# An antibody Fv against an actinomycete carrier protein

The target is a carrier domain-containing protein from Actinomycetes: MTDVGVPGRGELARIIREAVSDVLGTDPEEIEETTDLRAEFRIDSLELMDIGARLETALRVALPVSDLTEAVTVGEAIDLVLSRLERPA

The starting Fv: VH: EVQLLESGGGLVQPGGSLRLSCAASGFLFELYYMAWVRQAPGKGLEWVSRIEFLFGFIHYADSVKGRFTISRDNSKNTLYLQMNSLRAEDTAVYYCAGEYDGLVLYGGRSVYERKEHWGQGTLVTVSS VL: DIQMTQSPSSLSASVGDRVTITCRASQSVGYRLAWYQQKPGKAPKLLIYKSSILETGVPSRFSGSGSGTEFSLTISGLQPDDFATYYCQQELRISLTFGQGTKVEIK

Predicted structure:
Amino acid sequence: MTDVGVPGRGELARIIREAVSDVLGTDPEEIEETTDLRAEFRIDSLELMDIGARLETALRVALPVSDLTEAVTVGEAIDLVLSRLERPA
Amino acid sequence: EVQLLESGGGLVQPGGSLRLSCAASGFLFELYYMAWVRQAPGKGLEWVSRIEFLFGFIHYADSVKGRFTISRDNSKNTLYLQMNSLRAEDTAVYYCAGEYDGLVLYGGRSVYERKEHWGQGTLVTVSS
Amino acid sequence: DIQMTQSPSSLSASVGDRVTITCRASQSVGYRLAWYQQKPGKAPKLLIYKSSILETGVPSRFSGSGSGTEFSLTISGLQPDDFATYYCQQELRISLTFGQGTKVEIK
Repeated sequence: MTDVGVPGRGELARIIREAVSDVLGTDPEEIEETTDLRAEFRIDSLELMDIGARLETALRVALPVSDLTEAVTVGEAIDLVLSRLERPA
Repeated sequence: EVQLLESGGGLVQPGGSLRLSCAASGFLFELYYMAWVRQAPGKGLEWVSRIEFLFGFIHYADSVKGRFTISRDNSKNTLYLQMNSLRAEDTAVYYCAGEYDGLVLYGGRSVYERKEHWGQGTLVTVSS
Repeated sequence: DIQMTQSPSSLSASVGDRVTITCRASQSVGYRLAWYQQKPGKAPKLLIYKSSILETGVPSRFSGSGSGTEFSLTISGLQPDDFATYYCQQELRISLTFGQGTKVEIK
């Protein structure tokens, strides 16, 4: 069981995959850590903002969407979010 | 009134270059996804490229990657397509299109909807 | 890239007819499917997005349905203004692929 406010990496990956799949309308299994969302999917800024807002709600953390755009793969996004959870604003 | 007006089409030899422009008016250009879609004579529609407004994500069809460059200038409400290394297969009418997908104000209340605007196209002919 | 296959390629119909055009995706596109109408010499016009949502100002005789890999556009009570070419387009994957088109002609 993870500490309050910081989920384990596996649980974070599940949360991120579900947020992405809900917004894009895909199955969560289509989202892997190696997935490059912008190379595989038509993902736009409003969809990234929606994903970010869902993550902020689920994780109770501030996630500037501009930072999320720097991640190329889902795995990189997981690592970015995890780093934000370890150093909250 | 909403208008998208393409220009810059014409006759060019294979290997040549053209720059298409699309002048927009009557809507908040800076909030729209902008795209180029082409149609070869007597053929169907083919998406060419798309550029978004906020983070500037850009995508190209495989058939044009490395040869075409999409860009936008929000201060001039203008979309561009720089076309280099043109081939006969690039012969088509090129349409400028804009897409908004979000909130629209109707009489003081907000309603979610999609808005889409198209120009009438500019013909590019690539021929020796 | 996702292949989008429309059926039929063309059809002839009379005013008042009910016509159905199908679109099949080579892999799932969820609900992200749009339908366009195009008349000769004119730009395409969006009819339906997200599989079944009518664009503002589109007559209610147009309807869309489907998800995943199978989609349809139905015109109930065909009108003279509806003789045109119709395209589906998937909007989930990056290729934003159009179908090859279905021409609806007057009988």

Binder residues are marked HC (heavy chain) or LC (light chain) and numbered sequentially along each chain; unmarked residues are the target's. All structures and binding effects here are predicted by computation, not measured.

The site centres on the F41–D44 loop, its flanking helices and nearby V23–E30. The HC chiefly faces R38, R42 and D44–L48, while the LC covers L24, E30, A39–R42 and E47. Each variant is built on and compared with the reference, the best design so far.

## Around D44 and S45

With HC D101R and LC I94V in place, the target is predicted to be engaged better than by the starting design. The aspartate only grazes L46, whereas arginine forms salt bridges with D44 and E47, despite lying near positive R42. Valine keeps the backbone hydrogen bond to E40 but loses contact with F41. Charge complementarity is a likely explanation, though neither substitution is tested alone. Both carry forward.

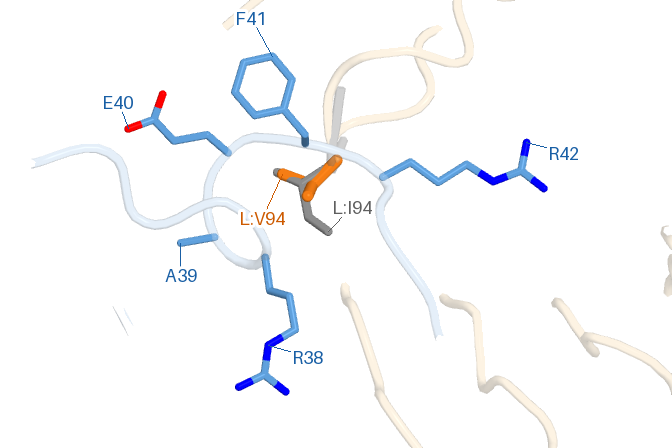
LC I94V beside A39, E40 and F41, with the old side chain gray, the new orange and target residues blue. Each close-up shows one of several predicted models, with close polar atoms joined by dashes; a bond that most other predictions lack is treated as absent in the text.

HC L54W and HC L103Y may leave the binder about as potent as the reference in predicted binding. Tryptophan rests on S45 as leucine does, and neither residue at HC 103 makes a lasting contact. The added bulk appears to find little use, and the reference stands.

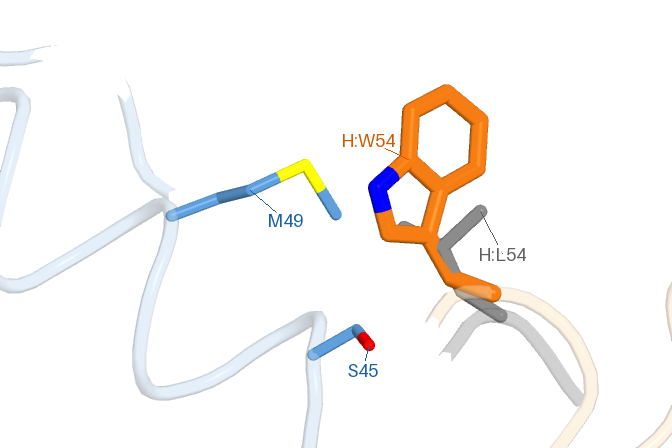
HC L54W beside S45 and M49.

Relative to the reference, HC Y33A with HC F55N is expected to bind worse. Alanine gives up packing on D44 and L46, while asparagine leaves V65 and T69 and only brushes S45. HC E52 also loses its hydrogen bonds to S45, suggesting that one or both rings support the neighbouring polar contacts.

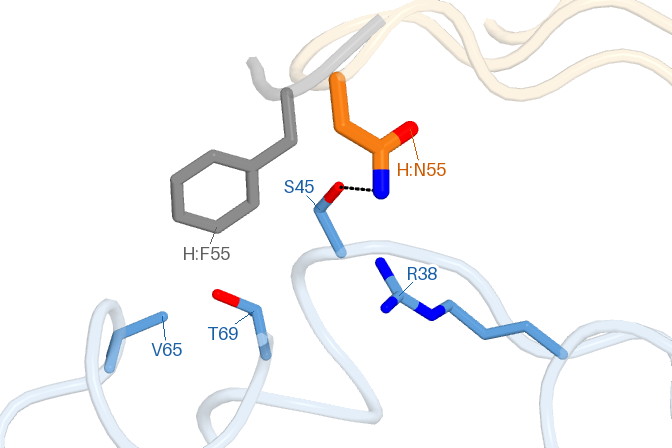
HC F55N with S45, V65 and T69.

Incorporating HC F55I and HC L103R is predicted to reduce affinity. Isoleucine still touches S45 but loses the backbone hydrogen bond there and the packing on V65 and T69. The arginine finds no steady partner, so the shorter reach at HC 55 is the more visible explanation.

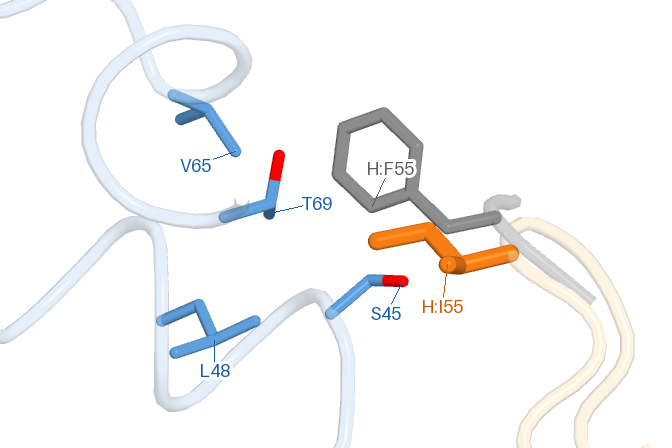
HC F55I with S45, V65 and T69.

With HC F55I and HC F57W in place, the modelled target is engaged about as well as by the reference. Isoleucine now retains only T69, while tryptophan exchanges D44 for I43 and keeps R38, L48 and T69. The larger ring may offset its smaller neighbour. Neither substitution is adopted here.

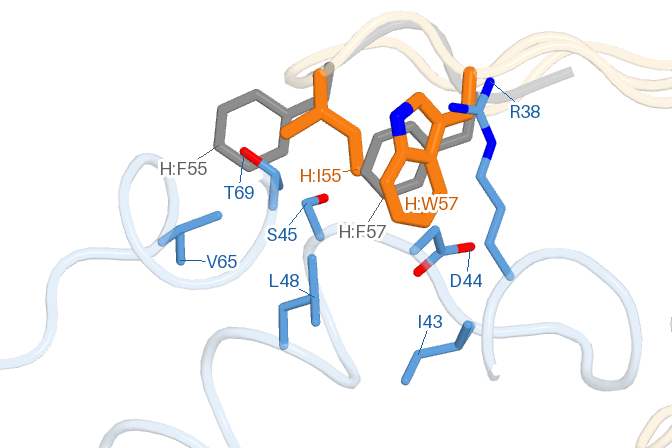
HC F55I and HC F57W among R38, I43, L48 and T69.

HC Y33F and HC E52D are predicted to render the binder more potent than the reference. Phenylalanine preserves packing on D44 and L46, and the shorter acid keeps its hydrogen bonds to S45 without pressing against D44, perhaps easing repulsion. Elsewhere, HC F55 gains M49 but loses its hydrogen bond to S45, and the salt bridges from HC E99 to R42 and HC R101 to E47 lapse. Both substitutions enter the reference.

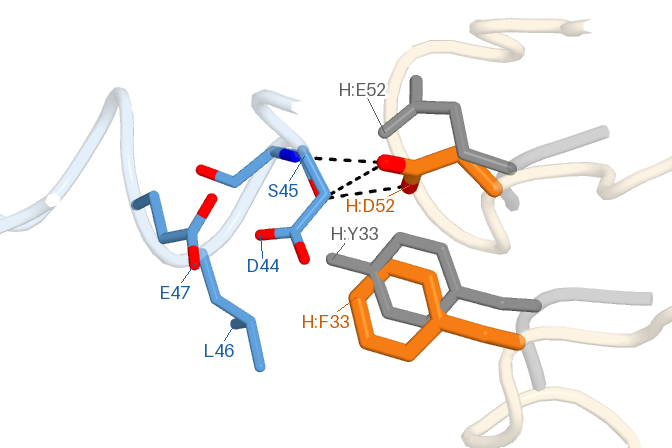
HC E52D and HC Y33F beside D44, S45 and L46.

## The L24–E30 edge

Relative to the reference, HC R109D with LC R32N is expected to bind about the same. HC 109 makes no steady contact either way. Asparagine forfeits the E47 salt bridge but hydrogen bonds to the L24 and G25 backbone, and a new bridge from LC R93 to E40 may compensate. The reference is unchanged.

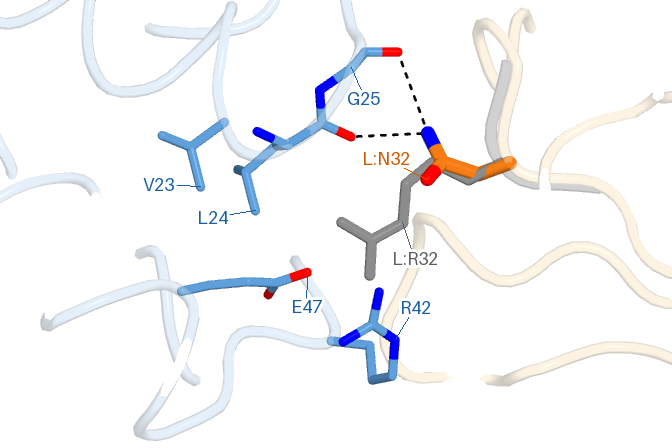
LC R32N with L24, G25, R42 and E47.

Incorporating HC Y112T and LC L92Y lowers the computed affinity. HC 112 has no steady target partner. The new tyrosine hydrogen bonds to T26 and E30 but abandons leucine's packing on L24, and LC Y31 loses its backbone bond to G25. The added polar contacts may not repay a disturbed fit.

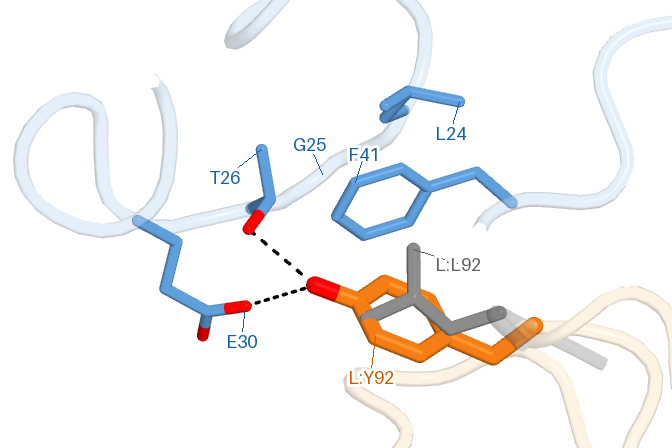
LC L92Y among L24, T26, E30 and F41.

## From R38 to L48

With HC F57W and LC L96T in place, predicted engagement is better than with the reference. Each retains its partners: R38, D44 and L48 for tryptophan, R42 for threonine. However, R42 gains a hydrogen bond from the LC V94 backbone and no longer lies close to HC R101 or LC R32. A broader ring and less crowding of positive charges may both help. The pair carries forward.

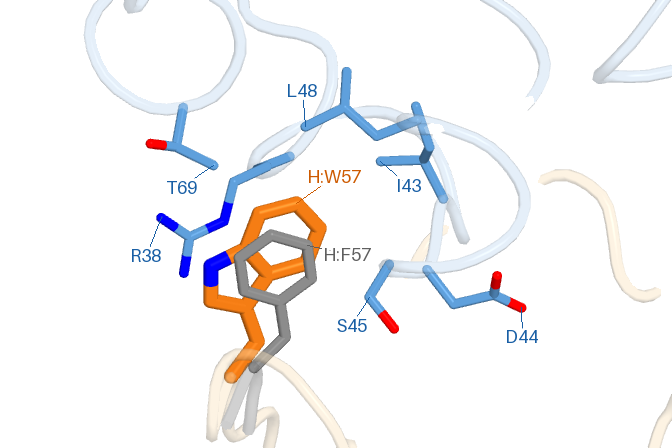
HC F57W against R38, D44 and L48.

HC W57E and LC V29L are predicted to render the binder far less potent than the reference. Glutamate forms a salt bridge with R38 but gives up D44 and L48, and HC H59 loses its bond to the R38 backbone. LC 29 stays marginal. An exposed ion pair is probably a poor replacement for aromatic packing.

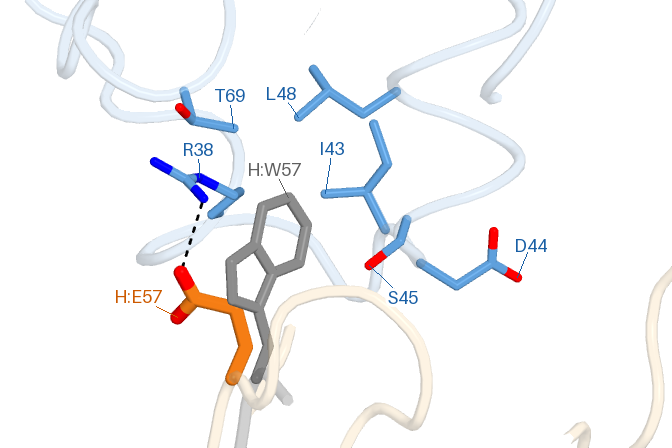
HC W57E with R38, D44 and L48.

Relative to the reference, HC D52E with HC R101Y is expected to bind worse. Glutamate holds the S45 side chain but no longer its backbone. Tyrosine cannot form arginine's salt bridge with D44 and scarcely reaches L46. Either loss could account for the result.

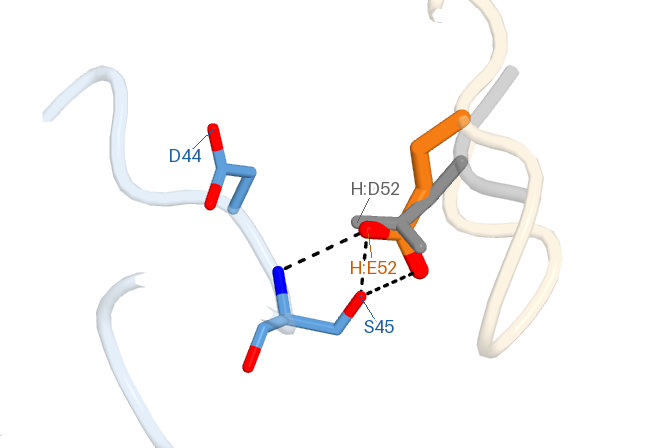
HC D52E beside D44 and S45.

## The acidic residues and their neighbours

Incorporating HC F33W and LC R93Y sharply reduces predicted affinity. Tryptophan keeps D44 but loses L46, and the salt bridge from HC R50 to D44 disappears, possibly through crowding. Tyrosine lies against E40 and F41 but sacrifices the E30 salt bridge. Either chain could be responsible.

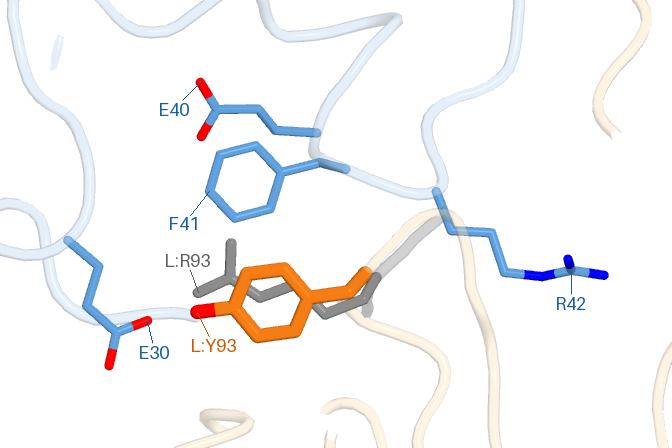
LC R93Y with E30, E40 and F41.

With HC R101E and LC R32L in place, the modelled target is engaged far worse than by the reference. Glutamate replaces a partner of D44 with a like charge, and HC R50 releases D44 too. Leucine still meets L24 but loses the E47 bridge and hydrogen bonds to the L24 and R42 backbone. This acidic patch appears to need positive partners.

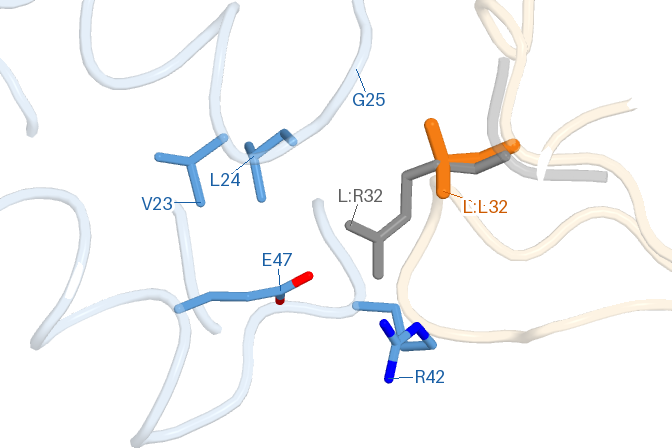
LC R32L with L24, R42 and E47.

HC L54F and LC S28A may leave predicted potency about level with the reference. Phenylalanine adds contact with M49 just as HC F55 loses it, plausibly an even exchange, and alanine removes only a glancing touch on E30. Neither is retained.

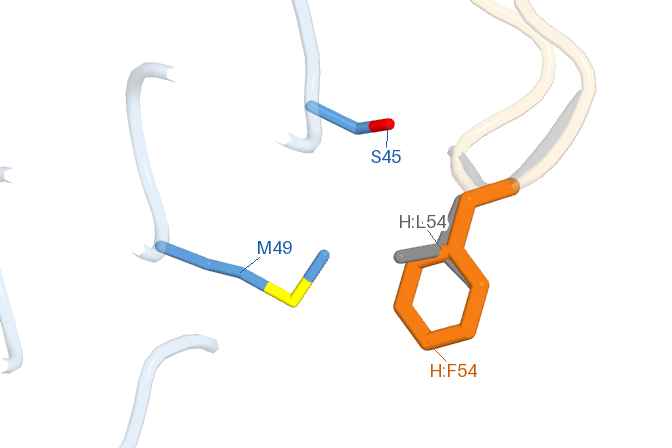
HC L54F beside S45 and M49.

Relative to the reference, HC F33L with HC R50A is expected to bind far worse. Leucine no longer reaches L46, and alanine removes a salt bridge to D44. Hydrogen bonds from HC H59 to R38 and LC V94 to R42 also vanish, suggesting a wider loosening.

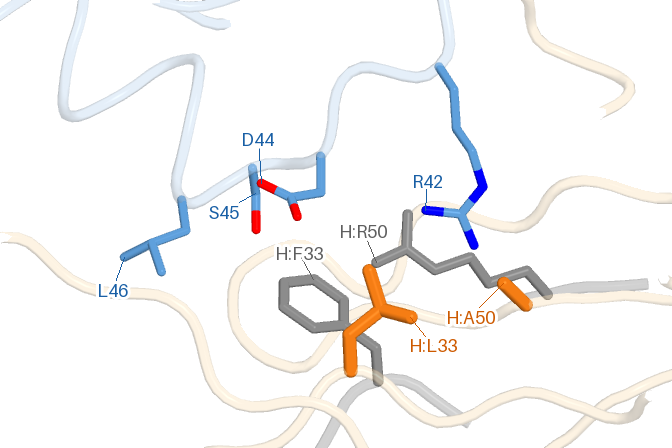
HC F33L and HC R50A around R42, D44 and L46.

Incorporating LC L92A and LC R93S greatly reduces computed affinity. Alanine keeps the backbone bond to R42 but loses packing on T26 and F41, and serine gives up the E30 salt bridge. LC V94 also detaches from E40, so the larger side chains probably help seat this loop.

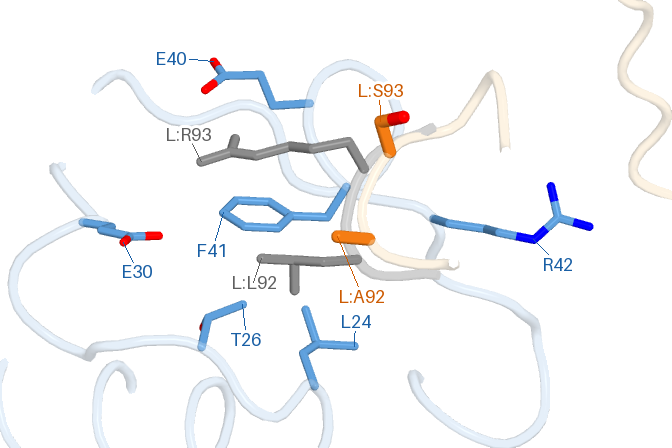
LC L92A and LC R93S with T26, E30, F41 and R42.

## The interface as a whole

The best design combines HC Y33F, HC E52D, HC F57W and HC D101R with LC I94V and LC L96T, and is predicted to bind far better than the starting Fv.

Its sequence: VH: EVQLLESGGGLVQPGGSLRLSCAASGFLFELYFMAWVRQAPGKGLEWVSRIDFLFGWIHYADSVKGRFTISRDNSKNTLYLQMNSLRAEDTAVYYCAGEYRGLVLYGGRSVYERKEHWGQGTLVTVSS VL: DIQMTQSPSSLSASVGDRVTITCRASQSVGYRLAWYQQKPGKAPKLLIYKSSILETGVPSRFSGSGSGTEFSLTISGLQPDDFATYYCQQELRVSTTFGQGTKVEIK

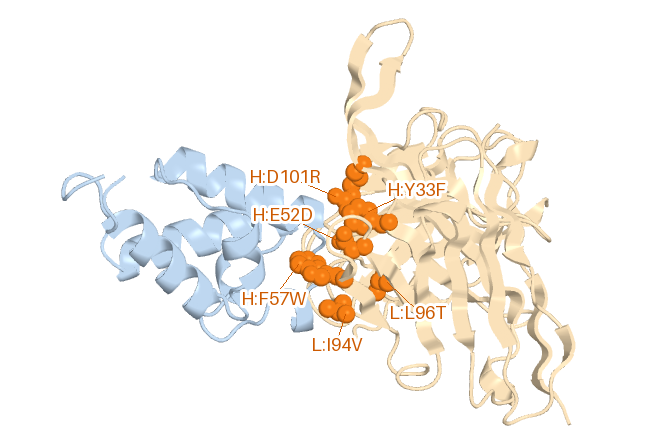
The final complex, with the target pale blue, the binder pale orange and side chains that differ from the start as orange spheres.

The predictions favor positive partners for D44, supplied by HC R50 and HC R101, and a short acid at HC 52 to hydrogen bond with S45. Around these they favor fitted aromatic rings: HC F33 on D44 and L46, HC F55 toward M49, V65 and T69, and HC W57 across R38 and L48. On the other side, they favor aliphatic LC L92 on T26 and F41, basic LC R93 opposite E30, and compact LC V94 and LC T96 along E40–R42.

Because substitutions come in pairs, individual preferences remain inferences. The predictions argue against stripping positive charge from the acidic patches, shrinking or enlarging the ring at HC 33, and trading hydrophobic packing for polar contacts at HC 57 or LC 92. Extra bulk at HC 54 brings no evident gain.